Target, a T9SS type A sorting domain-containing protein from Ignavibacteria (possibly one domain of it): MNQPYSGSSYCSDHLGVLTYLKDGVLDVDAESSVYPDEFKLFQNYPNPFNPETMIEYTVPSIVSNITAFVQLKVYDSLGNEIATLVNEDKSAGNYEVRFDGTSLPSGIYFYKLIAGNYSETKKMMLIK

Starting binder, a 124-residue nanobody: DVQLVESGGGLVHPGGSLRLSCAASGRTSDIGTMGWFRQAPGKDREFVAAIRLDDDNTYYADSVQGRFTISRDNDKNSVYLQMNSLKPEDTAVYYCAANLDDDLMVFPEFYDYWGRGTQVTVSS

Computed backbone of the complex, before any changes:
């Protein structure tokens, strides 16, 4: 009569986040598996874009730190910095940032995610 | 399929000159841009120079502007890097790279083909 979880686990209506549920149980292990396990930079969408696109990246759980200092910068093909989209400490999680190319000419642009030793660059195409 | 072979590296005193060559073979008609990158010990690979093959438009890293000249030879599918006024900071493995797109760009991860590299050492 004193057992709060007598053969039950979390219900789906309270845990409407189906992507990280394990056997319908939300505990410390289940929440740990929700956070990314690595830095990752995703291909922008839409691509090609006109004039806006979304850039997604992930920040992992870091054992020694709650946050990581993250930079996300946009460059033209010659390496000139066009914009800084992110330049701050971020906790573990999934992030999205909007890039607006309204003032830029059609062409190829590059976006680079830097965090500690991690670095990744991807290409995006602006077609007006 | 494209293969790139560099040659011309070596040991030279500061102020000296070297000429690097890159011979392209295979399906070279698909190549839009060729370039040179370099990597010093403990550092990331960095852009040196590139040339767009349809119009010979060129671009140089600031650190080599005015000292290095990229050029090409249509008859032999070869690209050259003339390196003058060499400095100890120019010591690196130099890589030839080719990109199927005709965009001049400085980002090594977007070049499709690479040579094995040639060592350049500038030492007093």
């Amino acid at each position: 009569m004193n057992q709060p979880y007598s053969g039950s686990s979390y219900c789906s209506d309270h845990l409407g986040v189906l992507t990280y549920l394990k056997d319908g149980v939300l505990d410390v292990d289940a929440e740990s598996s929700v956070y990314p396990d690595e830095f990752k930079l995703f291909q922008n969408y839409p691509n090609p874009f006109n004039p806006e696109t979304m850039i997604e990246y992930t920040v992992p759980s870091i054992v020694s730190n709650i946050t990581a200092f993250v930079q996300l910068k946009v460059y033209d093909s010659l390496g000139n910095e066009i914009a800084t989209l992110v330049n701050e400490d971020k906790s573990a999680g999934n992030y999205e940032v909007r890039f607006d190319g309204t003032s830029l000419p059609s062409g190829i642009y590059f976006y680079k995610l830097i965090a500690g030793n991690y670095s990744e660059t991807k290409k995006m195409m602006l077609i007006k | 399929d494209v293969q790139l072979v560099e040659s011309g590296g070596g040991l030279v005193h500061p102020g000296g000159s070297l000429r690097l060559s890159c011979a392209a073979s295979g399906r070279t008609s698909d190549i839009g841009t060729m370039g040179w990158f370099r990597q010093a010990p403990g550092k990331d690979r960095e852009f040196v120079a590139a040339i767009r093959l349809d119009d010979d438009n060129t671009y140089y890293a600031d650190s080599v502007q005015g000292r290095f000249t990229i050029s090409r030879d249509n008859d032999k599918n070869s690209v050259y890097l003339q390196m003058n006024s060499l400095k100890p900071e120019d010591t690196a493995v130099y890589y030839c790279a080719a990109n199927l797109d005709d965009d001049l760009m400085v980002f090594p991860e977007f070049y499709d083909y690479w040579g094995r590299g040639t060592q350049v050492t500038v030492s007093s």

The site on the target comprised strand residues Y75, I108, F110, T121, K122 and K123 and a loop running from D76 to G79. The nanobody engaged it mainly through CDR3, with Y59 of CDR2 resting against the target's L78. Residues are numbered sequentially along each chain, not by an antibody scheme, and both chains have a phenylalanine at position 110.

All structures were modelled, and every binding outcome is a prediction drawn from those models, not a measurement. Each design was made from, and compared with, the best one so far, called the working design.

## Design 1: Y59H

The binder's Y59, in CDR2, lay against L78 of the target loop. Replacing it with histidine was predicted to be tolerated, with no clear gain, and the working design was unchanged. H59 kept the contact and added a hydrogen bond to the L78 backbone, while the binder's F107 lost touch with target S77 and G79. The gain and the losses may have offset each other.

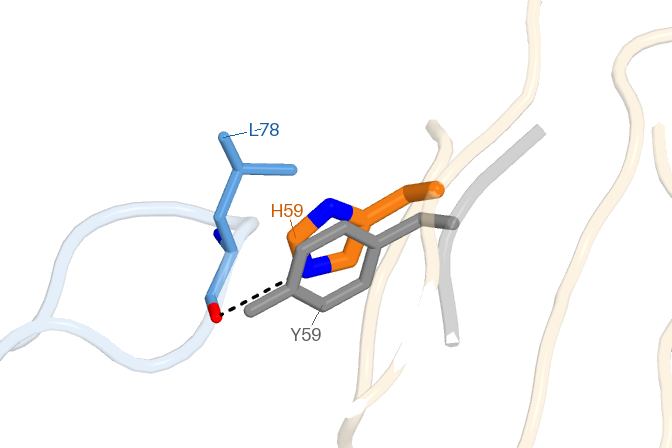
Y59H beside target L78, with the old side chain in gray, the new one in orange and target residues in blue. Dashes in these pictures mark polar contacts in a single prediction; the description keeps to bonds found in a majority of the models.

## Design 2: F110D

The binder's F110, in CDR3, contacted the target's F110, T121, K122 and K123. Aspartate in its place was predicted to destabilize the complex and was not kept. The model gave no reliable placement for this binder. Although two target lysines were nearby, a small carboxylate probably could not replace the broad nonpolar surface of a phenyl ring.

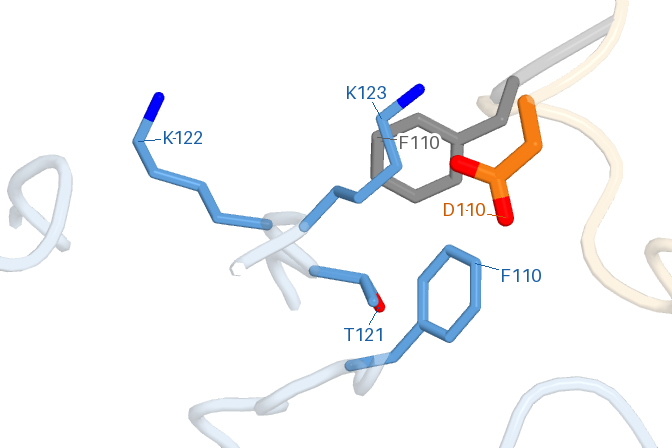
F110D laid onto the earlier design's pose, with target F110, T121, K122 and K123.

## Design 3: F110W

The same binder phenylalanine, set against target F110 and T121 to K123, was changed to tryptophan. The calculation disfavored the change, and phenylalanine stayed. The binding geometry of the variant was uncertain. Aromatic character alone was evidently not enough, and the larger indole may have fitted poorly in the space available.

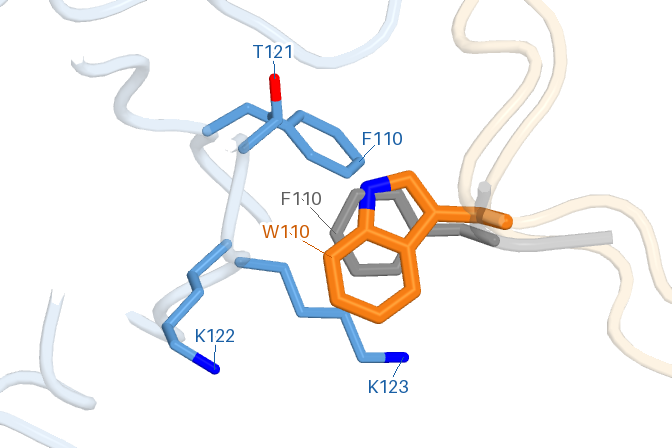
F110W with target F110, T121, K122 and K123.

## Design 4: F107W

F107 of CDR3 bridged the target's strands and loop, touching Y75, S77, G79 and F110. With tryptophan there, the design was about level by the score and was not adopted. W107 retained Y75, G79 and F110, gave up S77 and reached T121. This position appeared to have room for a larger ring, which traded one contact for another.

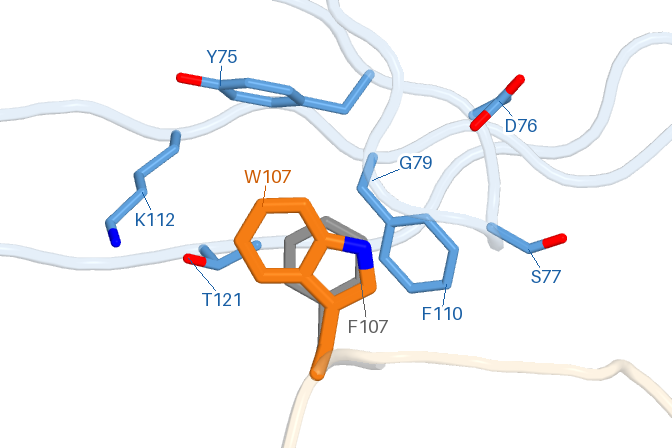
F107W among target Y75, D76, S77, G79, F110, K112 and T121.

## Design 5: L104D

The binder's L104, in CDR3, formed a hydrogen bond to target S77 through its backbone. On substitution with aspartate the modelled interface deteriorated, and the change was discarded. No well-defined complex emerged. Aspartate has the same backbone groups as leucine, so the side chain was the likely cause: a charge may be costly near the nonpolar L78 of the target, or may alter the shape of CDR3.

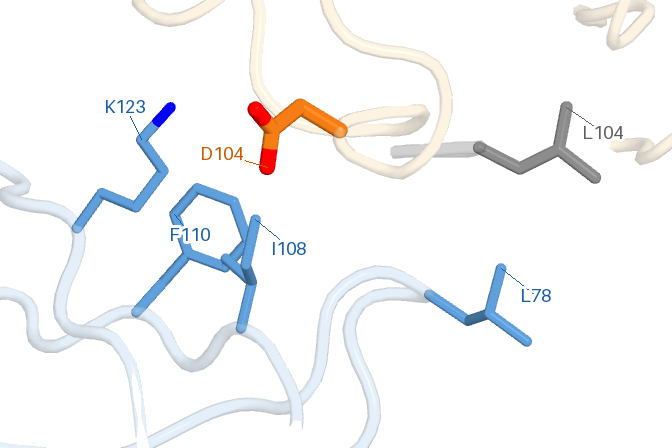
L104D laid onto the earlier design's pose, with target L78, I108, F110 and K123.

## Design 6: Y59V

The binder's Y59, whose ring met target L78, was changed to valine. The result was inferior by the score and was set aside. Its position on the target could not be modelled with confidence. Valine is nonpolar but short, and it may have failed to reach L78 as the flat rings of tyrosine and histidine did.

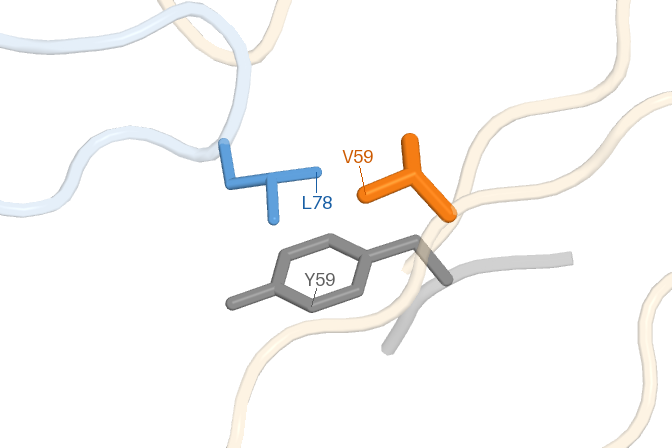
Y59V next to target L78.

## Design 7: F107T

Threonine replaced the binder's F107, which had contacted target Y75, S77, G79 and F110. This was predicted to be damaging, so F107 remained. The variant had no dependable binding mode. A small, partly polar side chain presumably could not span the surface between the two target aromatics and the loop, which both phenylalanine and tryptophan had covered.

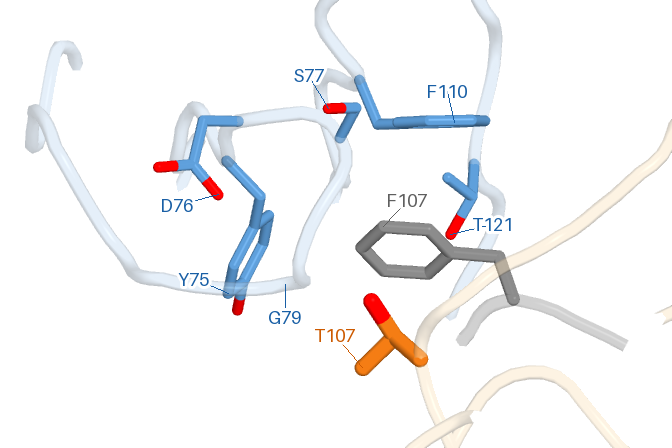
F107T with target Y75, D76, S77, G79, F110 and T121.

## Design 8: N99S

N99, early in the binder's CDR3, had no persistent contact with the target. The calculation was indifferent to serine at this position, and the working design kept asparagine. S99 also stayed clear of the target, consistent with a neutral exchange of small polar residues outside the interface.

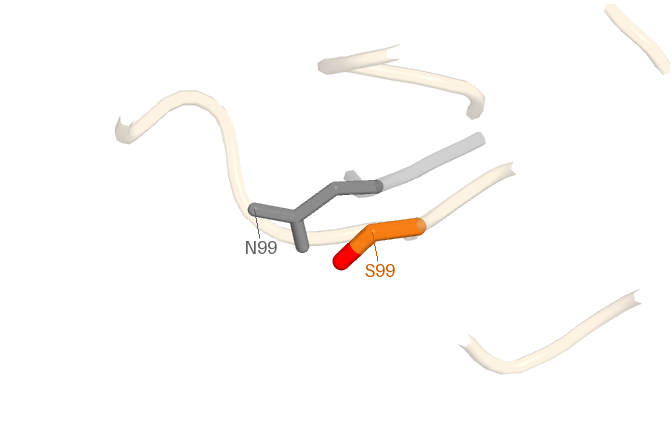
N99S, with no target residue close enough to be drawn.

## Design 9: L104I

The binder's L104, hydrogen-bonded through its backbone to target S77, was changed to its isomer isoleucine. The change was predicted to stabilize the complex, and this became the working design. I104 made the same backbone bond, so the contacts did not explain the gain. One possibility is that isoleucine, which branches close to the backbone, steadied this stretch of CDR3 while keeping it nonpolar.

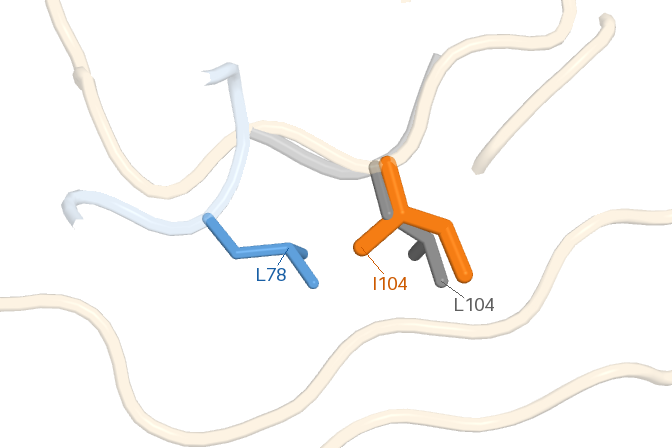
L104I near target L78.

## Design 10: D30S

D30 lay in the binder's CDR1 and did not consistently touch the target. Changing it to serine in the L104I background left the predicted stability essentially unaltered, and the change was not carried forward. S30 made no lasting contact either. The negative charge was probably too far from the site to matter.

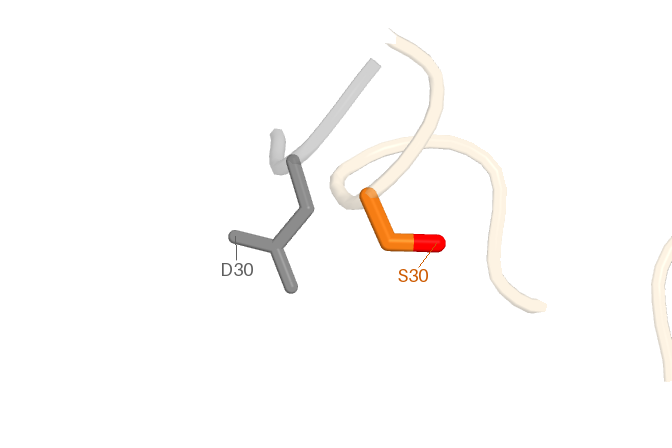
D30S, with no target residue near enough to be shown.

## Design 11: F107S

Serine was placed at binder position 107, where phenylalanine had met target Y75, S77, G79 and F110. The calculation strongly disfavored this design, and it was dropped. The model could not settle on how it bound. Together with the threonine and tryptophan variants, the result suggested that this patch needed a large ring, with serine leaving the most surface uncovered.

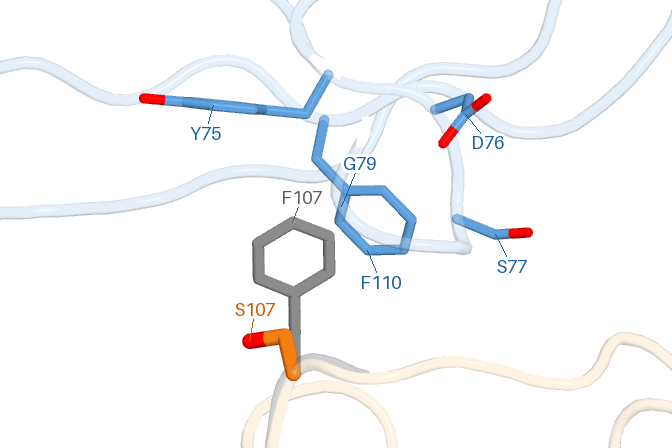
F107S laid onto the earlier design's pose, with target Y75, D76, S77, G79 and F110.

## Design 12: Y59H

The binder's Y59, still resting on target L78, was again changed to histidine, now alongside I104. The modelled interface improved, and Y59H/L104I became the working design. H59 contacted L78 without the backbone hydrogen bond seen in design 1, so no new interaction accounted for the improvement. The smaller ring may have suited L78 better with isoleucine at 104, since the same change had been neutral with leucine there.

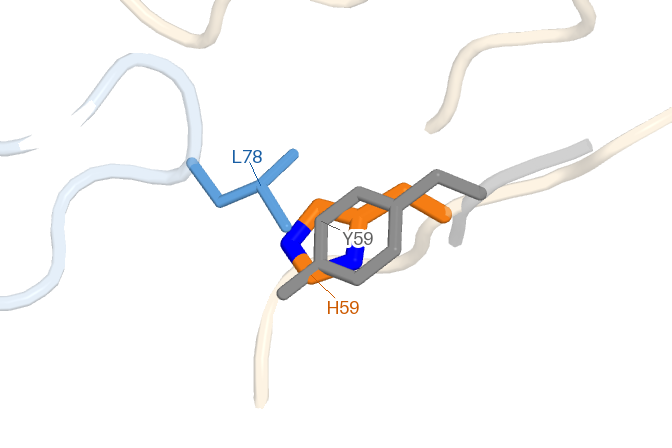
Y59H in the L104I background, beside target L78.

## Design 13: F110M

Methionine was substituted for the binder's F110, which had reached target F110, T121, K122 and K123. It was predicted to be severely damaging and was rejected. M110 still touched target F110 and T121 but lost both lysines, and a gained contact between the binder's E109 and target T121 did not make up for this. A flexible nonpolar chain apparently covered less of the strand surface than a flat ring. Taken with aspartate and tryptophan, this pointed to a need for the particular size and shape of phenylalanine.

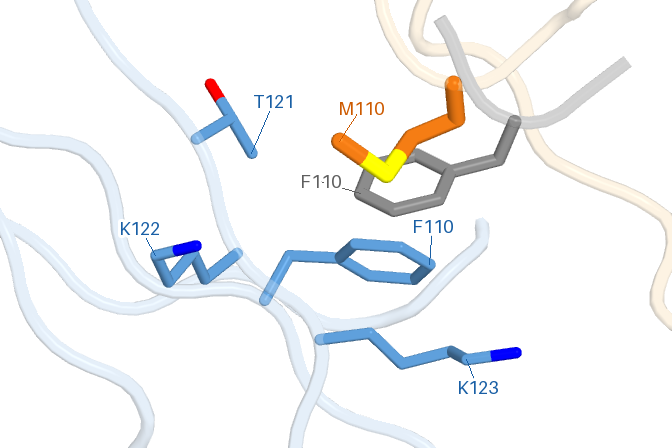
F110M with target F110, T121, K122 and K123.

## Design 14: V106L

V106 of CDR3 made a backbone-to-backbone hydrogen bond with target S77 and lay against L78. Leucine at this position was far inferior by the score, and valine was retained. No trustworthy arrangement of the complex was obtained. Because backbone pairing holds the chains close together, the longer side chain may have crowded the target loop. Losing valine's branch next to the backbone may also have loosened the conformation needed for the bond.

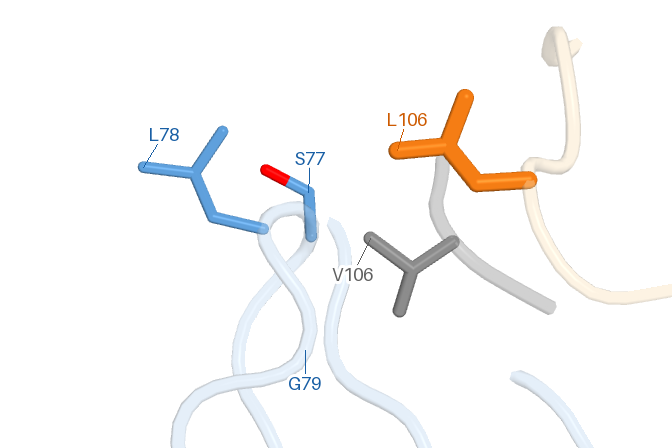
V106L at the target loop residues S77, L78 and G79.

## Design 15: I104H

In the working design, the binder's I104 bonded to target S77 through its backbone and also touched L78. Histidine there was predicted to destabilize the complex greatly, so isoleucine stayed. The variant's orientation on the target was unresolved. Like aspartate, histidine put a polar group where leucine and isoleucine had offered an aliphatic surface, which was probably a poor match for L78.

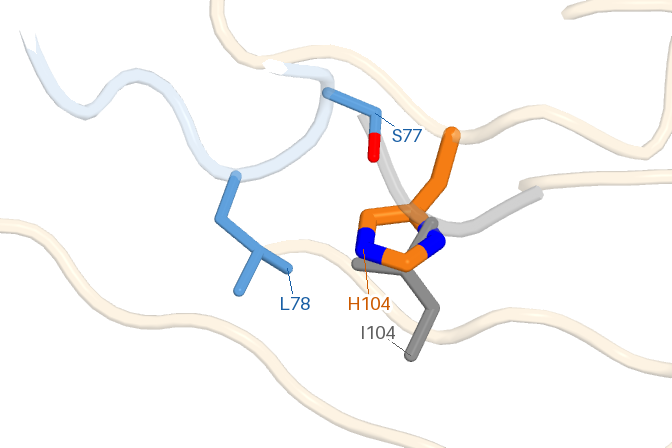
I104H with target S77 and L78.

## Design 16: D103L

The binder's D103, in CDR3, only grazed target I108 in the working design. Its replacement by leucine was strongly favored by the calculation and was adopted. L103 rested against both I108 and S77 of the target. The likely explanation was that a charged group, poorly suited to an isoleucine neighbor, gave way to a side chain that could bury nonpolar surface there.

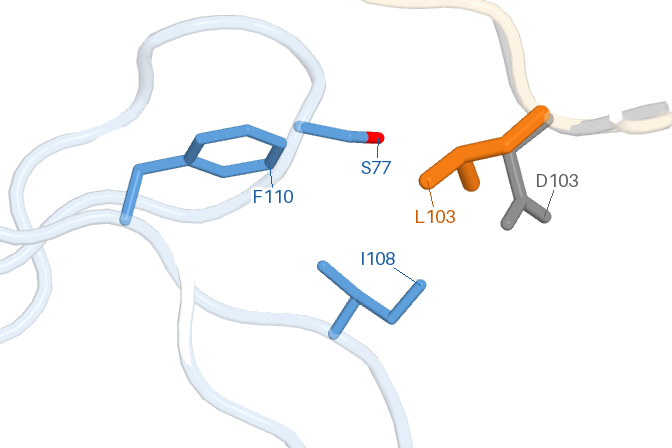
D103L with target S77, I108 and F110.

## Final design and preferences of the target

The best design overall carried Y59H/D103L/L104I. It was far superior to the starting nanobody by the score, and its interface was modelled with confidence.

Final sequence: DVQLVESGGGLVHPGGSLRLSCAASGRTSDIGTMGWFRQAPGKDREFVAAIRLDDDNTHYADSVQGRFTISRDNDKNSVYLQMNSLKPEDTAVYYCAANLDDLIMVFPEFYDYWGRGTQVTVSS

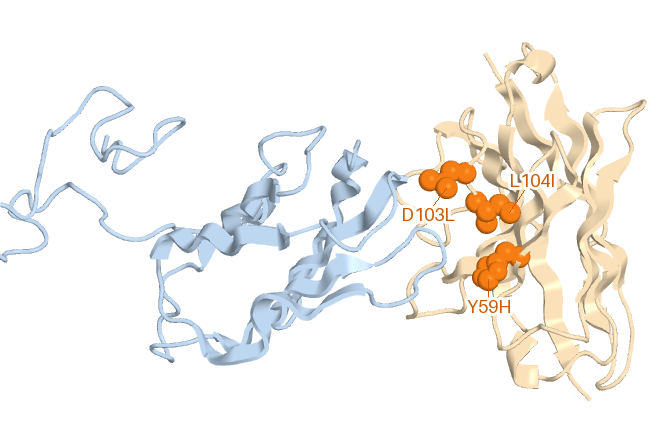
The whole final complex, with the target in pale blue, the binder in pale orange and the side chains that differ from the start as orange spheres.

The predictions favored a largely nonpolar CDR3 anchored to target S77 by backbone hydrogen bonds from binder positions 104 and 106. Around this anchor they preferred aliphatic side chains: leucine at 103 against target I108, and isoleucine at 104 and valine at 106 against target L78. Position 59 was best served by a ring beside L78, with histidine ahead of tyrosine only once I104 was present.

On the target's strands, the calculation favored a large aromatic at binder position 107, either phenylalanine or tryptophan, against target Y75 and F110. At binder position 110 it preferred phenylalanine to every alternative tried, covering target F110 and T121 to K123. The binder's M105 also touched target F110, and its E109 hydrogen-bonded to T121, but neither was varied.

The changes predicted to be harmful, and so to be avoided, were small polar residues at 107, aspartate or histidine at 104, leucine at 106, valine at 59, and aspartate, tryptophan or methionine at 110. Serine at 30 or 99, away from the interface, offered no predicted benefit.